Designing a nanobody against phosphoribosylanthranilate isomerase

The target is N-(5'-phosphoribosyl)anthranilate isomerase from Emticicia, an enzyme of tryptophan biosynthesis. The site spans helices and neighboring loops, mixing aromatic and charged side chains.

Target sequence: MALQTLVKVSNITNLSDARYCAGMGVEMIGFVMDKFSNDYTPPEKLKEIQSWVAGVQIVGETETTDYDEVIALLQNYEIDLLQIADPGLLPRIADAGKPIILKIQAESAYLEDYLKLYGSFVEYFLIEGEELSDFFLFRLKEYAQEYPVILGFGIDAHKIHELLTDTSIKGIALKGTHEIRPGYKDYDELSEILELLEID

Starting nanobody: QVQLVESGGGLVQVGGSLRLSCVVSGSADNILFMGWYRQAPGKRREMVADIRSNDITDYAGSVKGRFTISRDNAKKTSYLQMNNVKPEDTGVYYCRLLTLYGYWGQGTQVTVSS

Modelled complex:
Amino acid sequence: MALQTLVKVSNITNLSDARYCAGMGVEMIGFVMDKFSNDYTPPEKLKEIQSWVAGVQIVGETETTDYDEVIALLQNYEIDLLQIADPGLLPRIADAGKPIILKIQAESAYLEDYLKLYGSFVEYFLIEGEELSDFFLFRLKEYAQEYPVILGFGIDAHKIHELLTDTSIKGIALKGTHEIRPGYKDYDELSEILELLEID
Amino acid sequence: QVQLVESGGGLVQVGGSLRLSCVVSGSADNILFMGWYRQAPGKRREMVADIRSNDITDYAGSVKGRFTISRDNAKKTSYLQMNNVKPEDTGVYYCRLLTLYGYWGQGTQVTVSS
């Protein structure tokens, strides 16, 4: 299965969602490595999930600001990419041997500074935020021309093709689903967007 | 080479005031910002306030109007004035310096008691 753009699905917590994403042609699936997160995936659980999926890259996700913790995570987890949220770590972990995703907030006063300072350290910038305003879309068009941007918020099924036509973003990021009750999950938004992106 | 040392933490009553200081030692070039973060037990470290090299400031919504960040370039010091403190302000407060590299202090405990 192939998609019209790169898709990352963040905060995956279970095998069913991982296999669904891989089957739909998702490029990257992210697992939270922070023990105190509601979405935490222990290393042994990730390894088991990895044994049942193919054709997808594994992103280890962390909010830590601690260099030693990043090094420990890289020793304990088998991942293809590392996603961090603290740009100040980048010069110290650049030699860690993993492509890096830097997650930044659209509302950050330092957004443009981060793009300029850290562009050579990352495989992608993942931009999250609350609302995808027309003003931000205008700025995004400029950012995506120069920097490898994945847009992680404001993804609207009705406007996804316009977004991809109007911007040079590398891809989009979506969140994994949570069970509403045992055996039932809210796939509606995720599956709708992925189906619109199918190449056939 | 670059070190940050916080001071001024301690116990403060609800509604009271406290002033934190952070002294930068060593040589740091191309400073983007100096800032303060805090960490409550069982929670992740969060931004409280920062001040850019051009003195523009930014604050977390939960502290806006109550806290003021400032700096003294001659003393290589940033200050966090905490007024009208609330129980939710309790935590370890960390000084932050961002150049290309991120630097952190060791933290100073602030405890707000009723």

All structures and binding outcomes here are computed, and none has been tested experimentally. Residues are numbered sequentially along each chain, with no antibody numbering scheme. Each step mutates the parent sequence, the best design so far. Residues belong to the nanobody unless marked as the target's.

1. Do R52I and G102D together leave predicted binding intact? Result: No, they impair it severely, and no reliable complex is modelled. In the parent, R52 in CDR2 hydrogen-bonds to the backbone of target A109 and rests against target Y110. G102 in CDR3 uses its backbone to hydrogen-bond with target G88 and R92. Isoleucine has no polar tip, and aspartate may crowd a close backbone approach, but either mutation could be responsible.

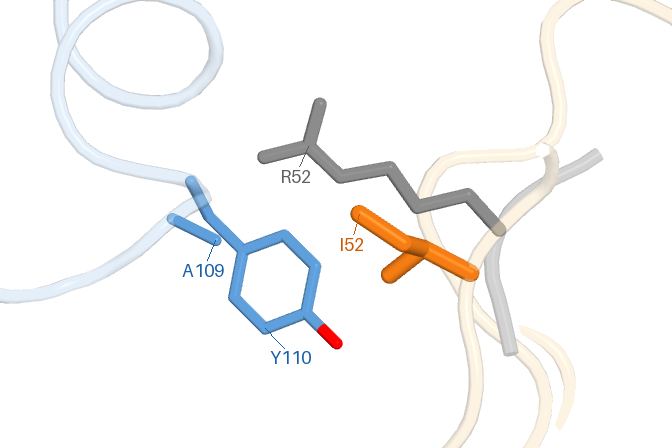
R52I near target A109 and Y110, with the old side chain gray, the new one orange and target residues blue. Throughout, dashed lines are the polar contacts of just the one model drawn; the text counts only contacts that most of the models share.

2. Is the R52M, R96D variant predicted to bind more tightly than the parent? Result: No, far less tightly, with no dependable placement on the target. R96 in CDR3 forms a salt bridge with target D86, so aspartate would turn attraction into repulsion. That is a plausible cause, though the effect of methionine at 52 cannot be separated from it.

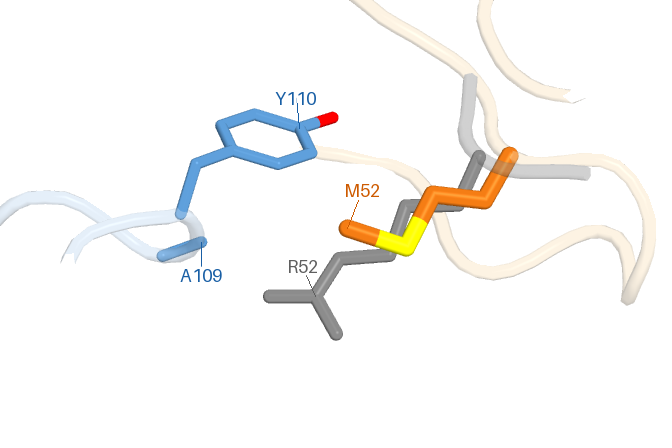
R52M overlaid on the parent's pose, beside target A109 and Y110.

3. True or false: R52W with R96A strengthens predicted binding. Result: False; it gets much weaker, and the binding mode becomes uncertain. Alanine brings no opposing charge but still forfeits the salt bridge to target D86, while tryptophan puts a large, rigid ring near target Y110. Both could hurt.

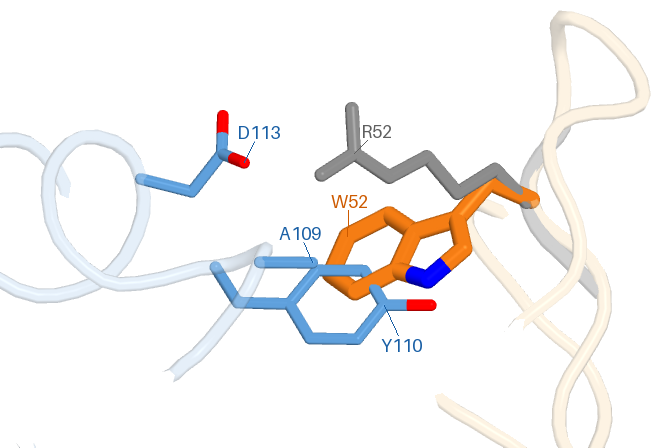
R52W overlaid on the parent's pose, beside target A109, Y110 and D113.

4. Does F33N leave predicted binding intact? Result: No, it impairs it badly, leaving no convincing complex. F33 in CDR1 lies against target Y110. Asparagine is smaller and polar, and this parent may depend on the aromatic ring to hold that tyrosine.

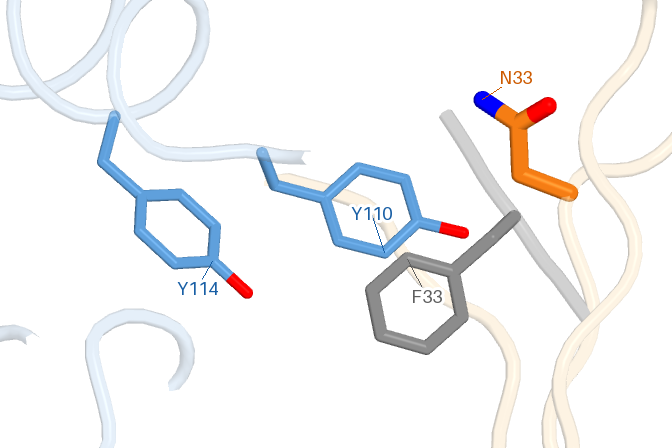
F33N overlaid on the parent's pose, with target Y110 and Y114.

5. Is the R52F, L98V variant expected to bind more tightly than the parent? Result: No, much less tightly, without a trustworthy pose. Phenylalanine cannot make the side-chain hydrogen bond from position 52 to target A109. L98 in CDR3 only grazes target G88, Y114 and Y118, though a shorter, branched valine could alter the loop's shape. Their separate effects are unresolved here.

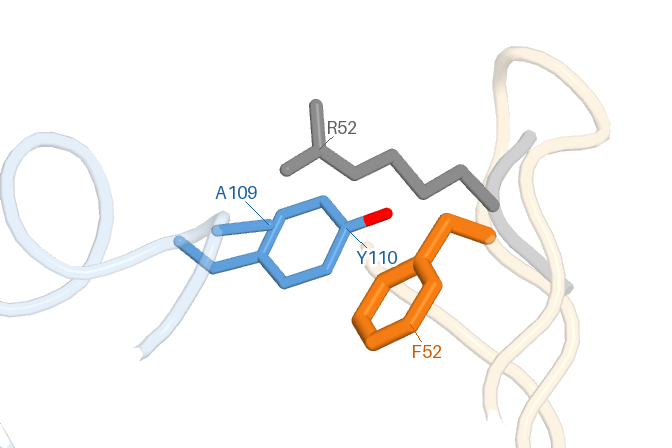
R52F next to target A109 and Y110.

6. True or false: G102R strengthens predicted binding. Result: False; it gets far weaker, and the nanobody finds no clear docking position. Glycine lets CDR3 come backbone to backbone with target G88. A long, positive side chain probably crowds that approach and may repel target R92.

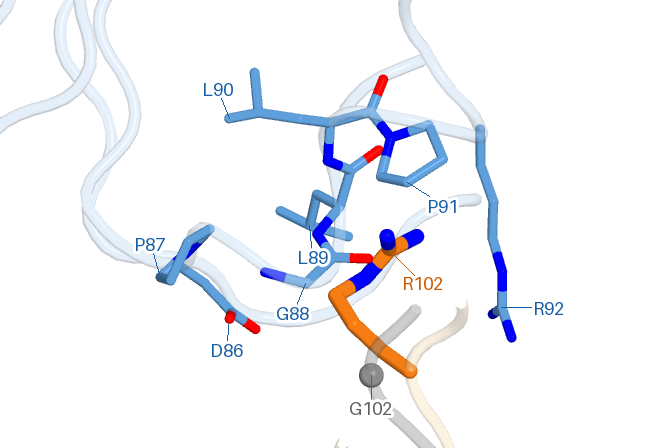
G102R overlaid on the parent's pose, along target D86 to R92.

7. Does I56A leave predicted binding intact? Result: Yes, and it improves it. Neither isoleucine nor alanine at this CDR2 position makes a lasting contact with the target, so direct contacts do not explain the gain. I56A joins the parent sequence.

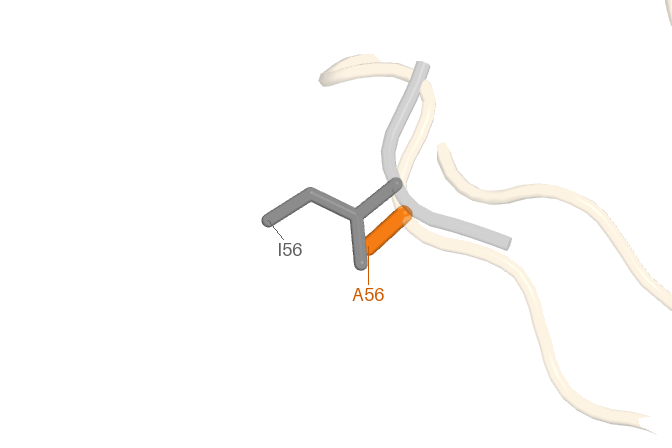
I56A, with no target residue close enough to be drawn.

8. Is the T99Y, L100V variant predicted to bind more tightly than the parent? Result: No, far less tightly, and no credible complex emerges. Both CDR3 residues hydrogen-bond through their backbones to target Y118, and L100 also nestles against target P91, Y118 and F121. Valine may be too short for this hydrophobic patch, or tyrosine may displace the loop.

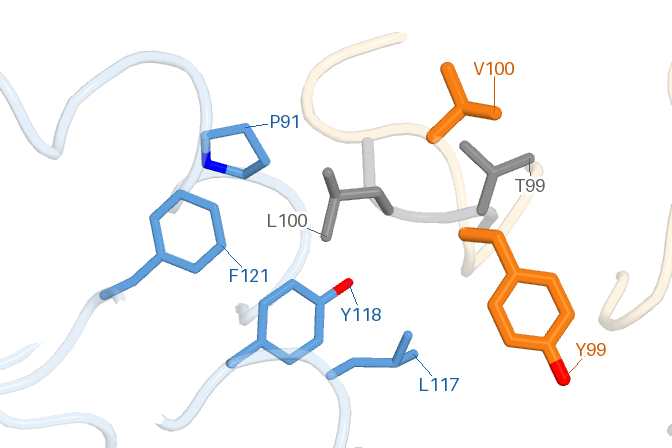
T99Y and L100V overlaid on the parent's pose, with target P91, L117, Y118 and F121.

9. True or false: R52F with Y101S strengthens predicted binding. Result: False; it gets much weaker, with no settled binding mode. In the current parent, R52 touches target Y110 and forms a salt bridge with target D113, while Y101 in CDR3 lies on target P91 and R92. The pair removes both a charge and a broad packing surface, so neither can be singled out.

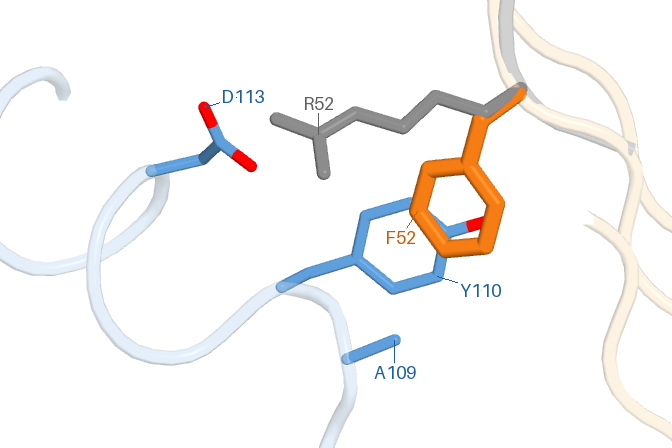
R52F overlaid on the parent's pose, near target A109, Y110 and D113.

10. Do L32R and R52E leave predicted binding intact? Result: No, they impair it severely, and the complex cannot be modelled reliably. L32 in CDR1 fits against target Y110, D113 and Y114. Arginine would put a long, charged chain into that largely aromatic setting, and glutamate at 52 would face the like charge of target D113. Either may explain the loss.

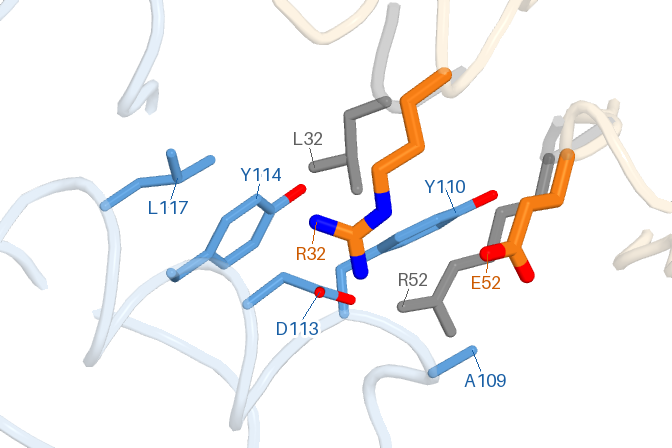
L32R and R52E overlaid on the parent's pose, among target A109, Y110, D113, Y114 and L117.

11. With A56 now in place, is the F33N variant expected to bind more tightly than the parent? Result: No, much less tightly, again without a dependable pose. F33 still packs against target Y110, and I56A evidently does not make up for losing the ring.

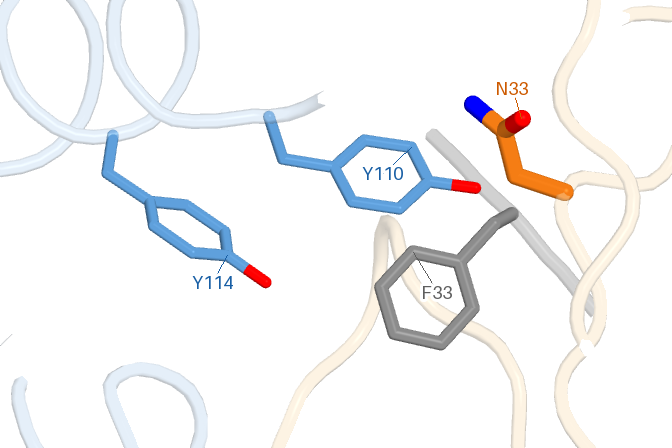
F33N overlaid on the parent's pose, near target Y110 and Y114.

12. True or false: L32Y strengthens predicted binding. Result: False; it gets far weaker, and the docking becomes uncertain. Tyrosine might seem a natural partner for target Y110 and Y114, but it is longer and more rigid than leucine and probably fits the space poorly.

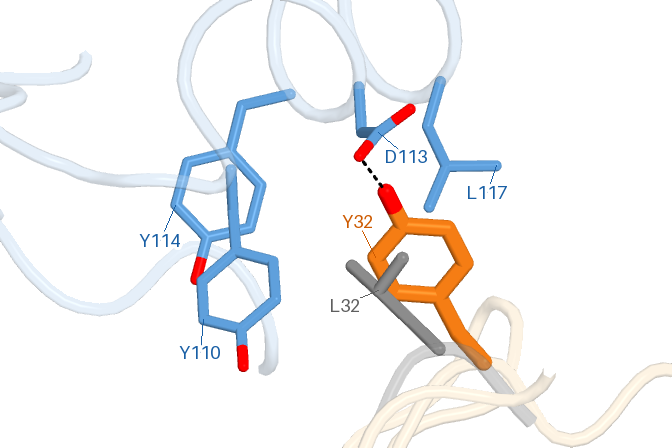
L32Y with target Y110, D113, Y114 and L117.

13. Does R52F alone leave predicted binding intact? Result: No, it impairs it greatly, although a complex is still modelled. F52 packs against target A109 and Y110, and L32 gains contact with target L117. However, the salt bridge to target D113 goes, and D50 in CDR2 loses its hydrogen bond and packing with target Y110. The new ring may disturb how that tyrosine sits against the loop.

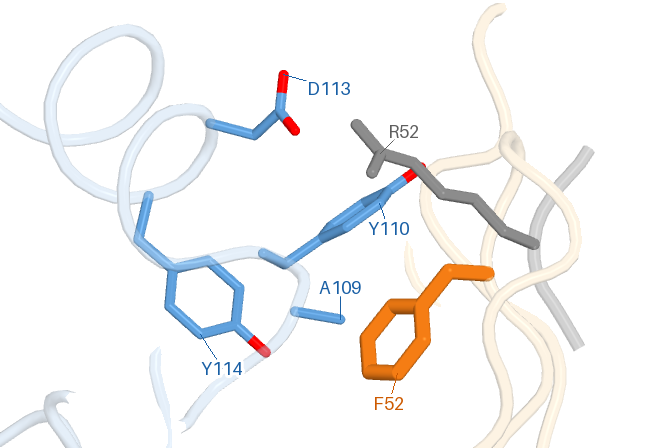
R52F among target A109, Y110, D113 and Y114.

14. Is the R52G variant predicted to bind more tightly than the parent? Result: Yes, more tightly. Glycine gives up arginine's packing and its salt bridge to target D113, but its backbone now hydrogen-bonds to target Y110. Framework R45 also gains a hydrogen bond to target T65. The salt bridge is therefore dispensable, and removing the side chain seems to give Y110 access to the backbone, which bulkier replacements would deny it. R52G is carried forward.

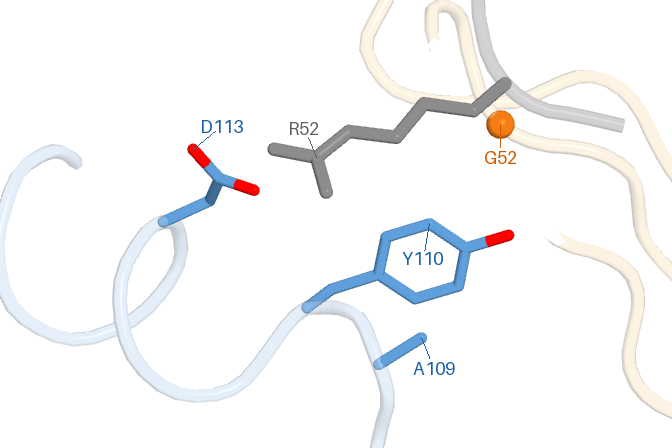
R52G beside target A109, Y110 and D113.

15. True or false: F33N with D55G strengthens predicted binding. Result: True, it improves. N33 packs against target Y110 as F33 did, and position 55 in CDR2 has no persistent target contact before or after. Elsewhere, the A56 backbone gains a hydrogen bond to target Y110, D58 gains one to the backbone of target A109, and framework Y37 meets target T65. Since F33N is harmful in steps 4 and 11, it may be tolerated because G52, G55 or both let CDR2 close around the tyrosine. Neither new mutation can take sole credit, and both enter the parent sequence.

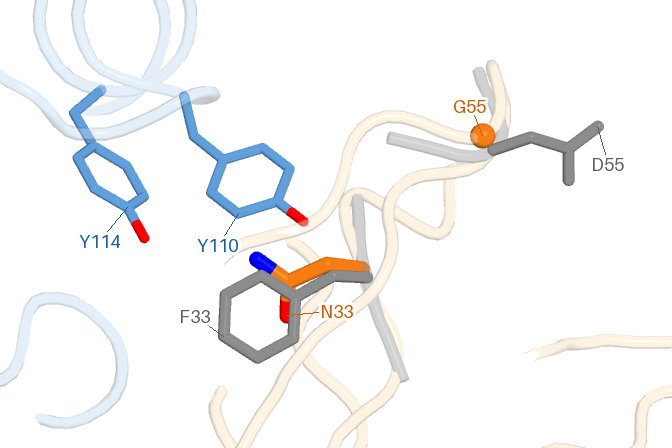
F33N and D55G, with target Y110 and Y114.

16. Does D58H leave predicted binding intact? Result: No, it impairs it severely, and no reliable pose remains. D58 in CDR2 sits against target S108 and A109 and hydrogen-bonds to the A109 backbone. A compact carboxylate suits a backbone amide, and the larger histidine ring probably cannot reproduce that geometry.

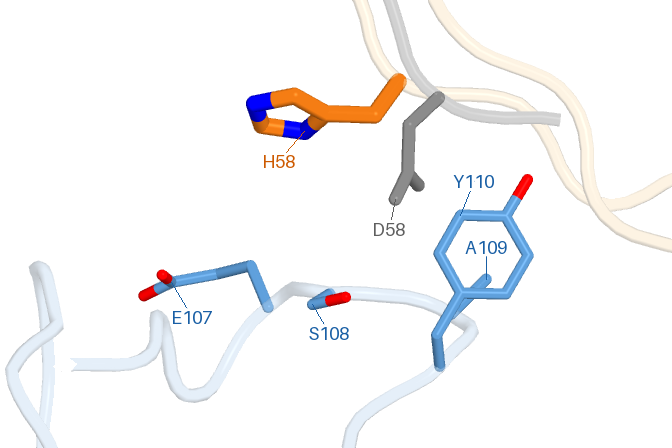
D58H along target E107, S108, A109 and Y110.

17. Is the L100R variant expected to bind more tightly than the parent? Result: No, less tightly. Arginine keeps the backbone hydrogen bond to target Y118 and the contact with target F121, but loses leucine's packing against target P91, L117 and Y118. In CDR2, A56 loses its hydrogen bond to target Y110, and D58 loses hold of target A109. A charged side chain appears to fill the hydrophobic patch poorly and may shift the whole nanobody.

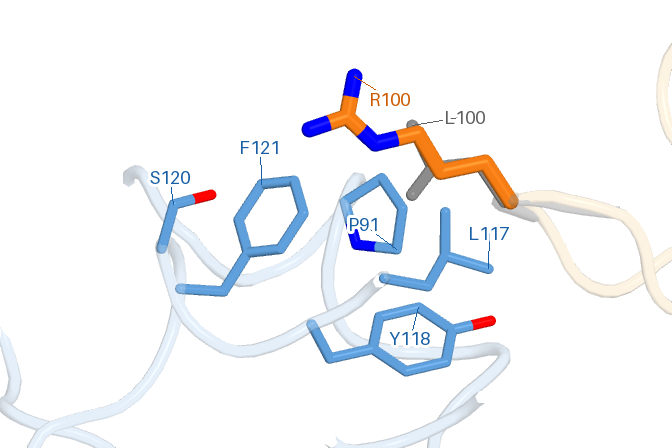
L100R among target P91, L117, Y118, S120 and F121.

The best design is that of step 15, carrying F33N, R52G, D55G and I56A. Its predicted binding is far better than the starting nanobody's, and its interface is modelled with confidence.

Final nanobody: QVQLVESGGGLVQVGGSLRLSCVVSGSADNILNMGWYRQAPGKRREMVADIGSNGATDYAGSVKGRFTISRDNAKKTSYLQMNNVKPEDTGVYYCRLLTLYGYWGQGTQVTVSS

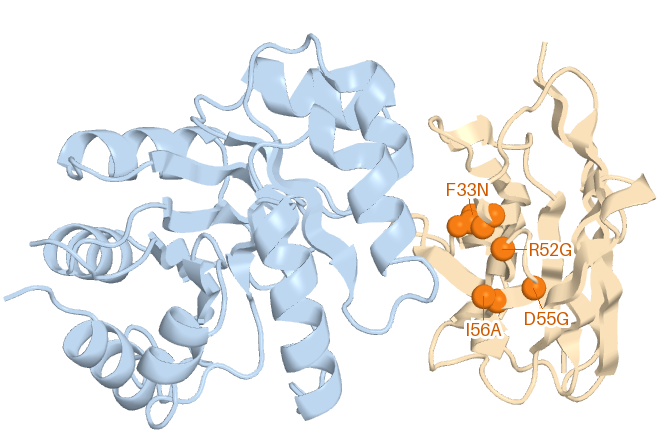
The final complex, with the target pale blue, the nanobody pale orange and the mutated side chains as orange spheres.

Around target Y110, the predictions favor a CDR2 with small residues and an accessible backbone. Positions 50, 51, 52 and 56 all hydrogen-bond to that tyrosine through their main chain, with glycine preferred at 52 and alanine at 56. Aspartate at 58 holds the adjoining target A109, and leucine at 32 fits against target D113 and Y114. Asparagine at 33 is favored only in the company of G52, G55 and A56.

In CDR3, they favor hydrophobic leucine at 100 against target P91, L117, Y118 and F121, and glycine at 102 beside target G88. R96 pairs with target D86, the T99 backbone bonds to target Y118, and Y101 covers target P91 and R92. These look worth keeping, although they are only mutated alongside other positions. Framework Y37, R45 and W104 meet target T65, and R44 touches target E63.

The predictions argue against aromatic rings at 32 or 52, histidine at 58, and arginine at 100 or 102. Overall, they favor keeping the CDR3 contacts while making room for target Y110 against CDR2.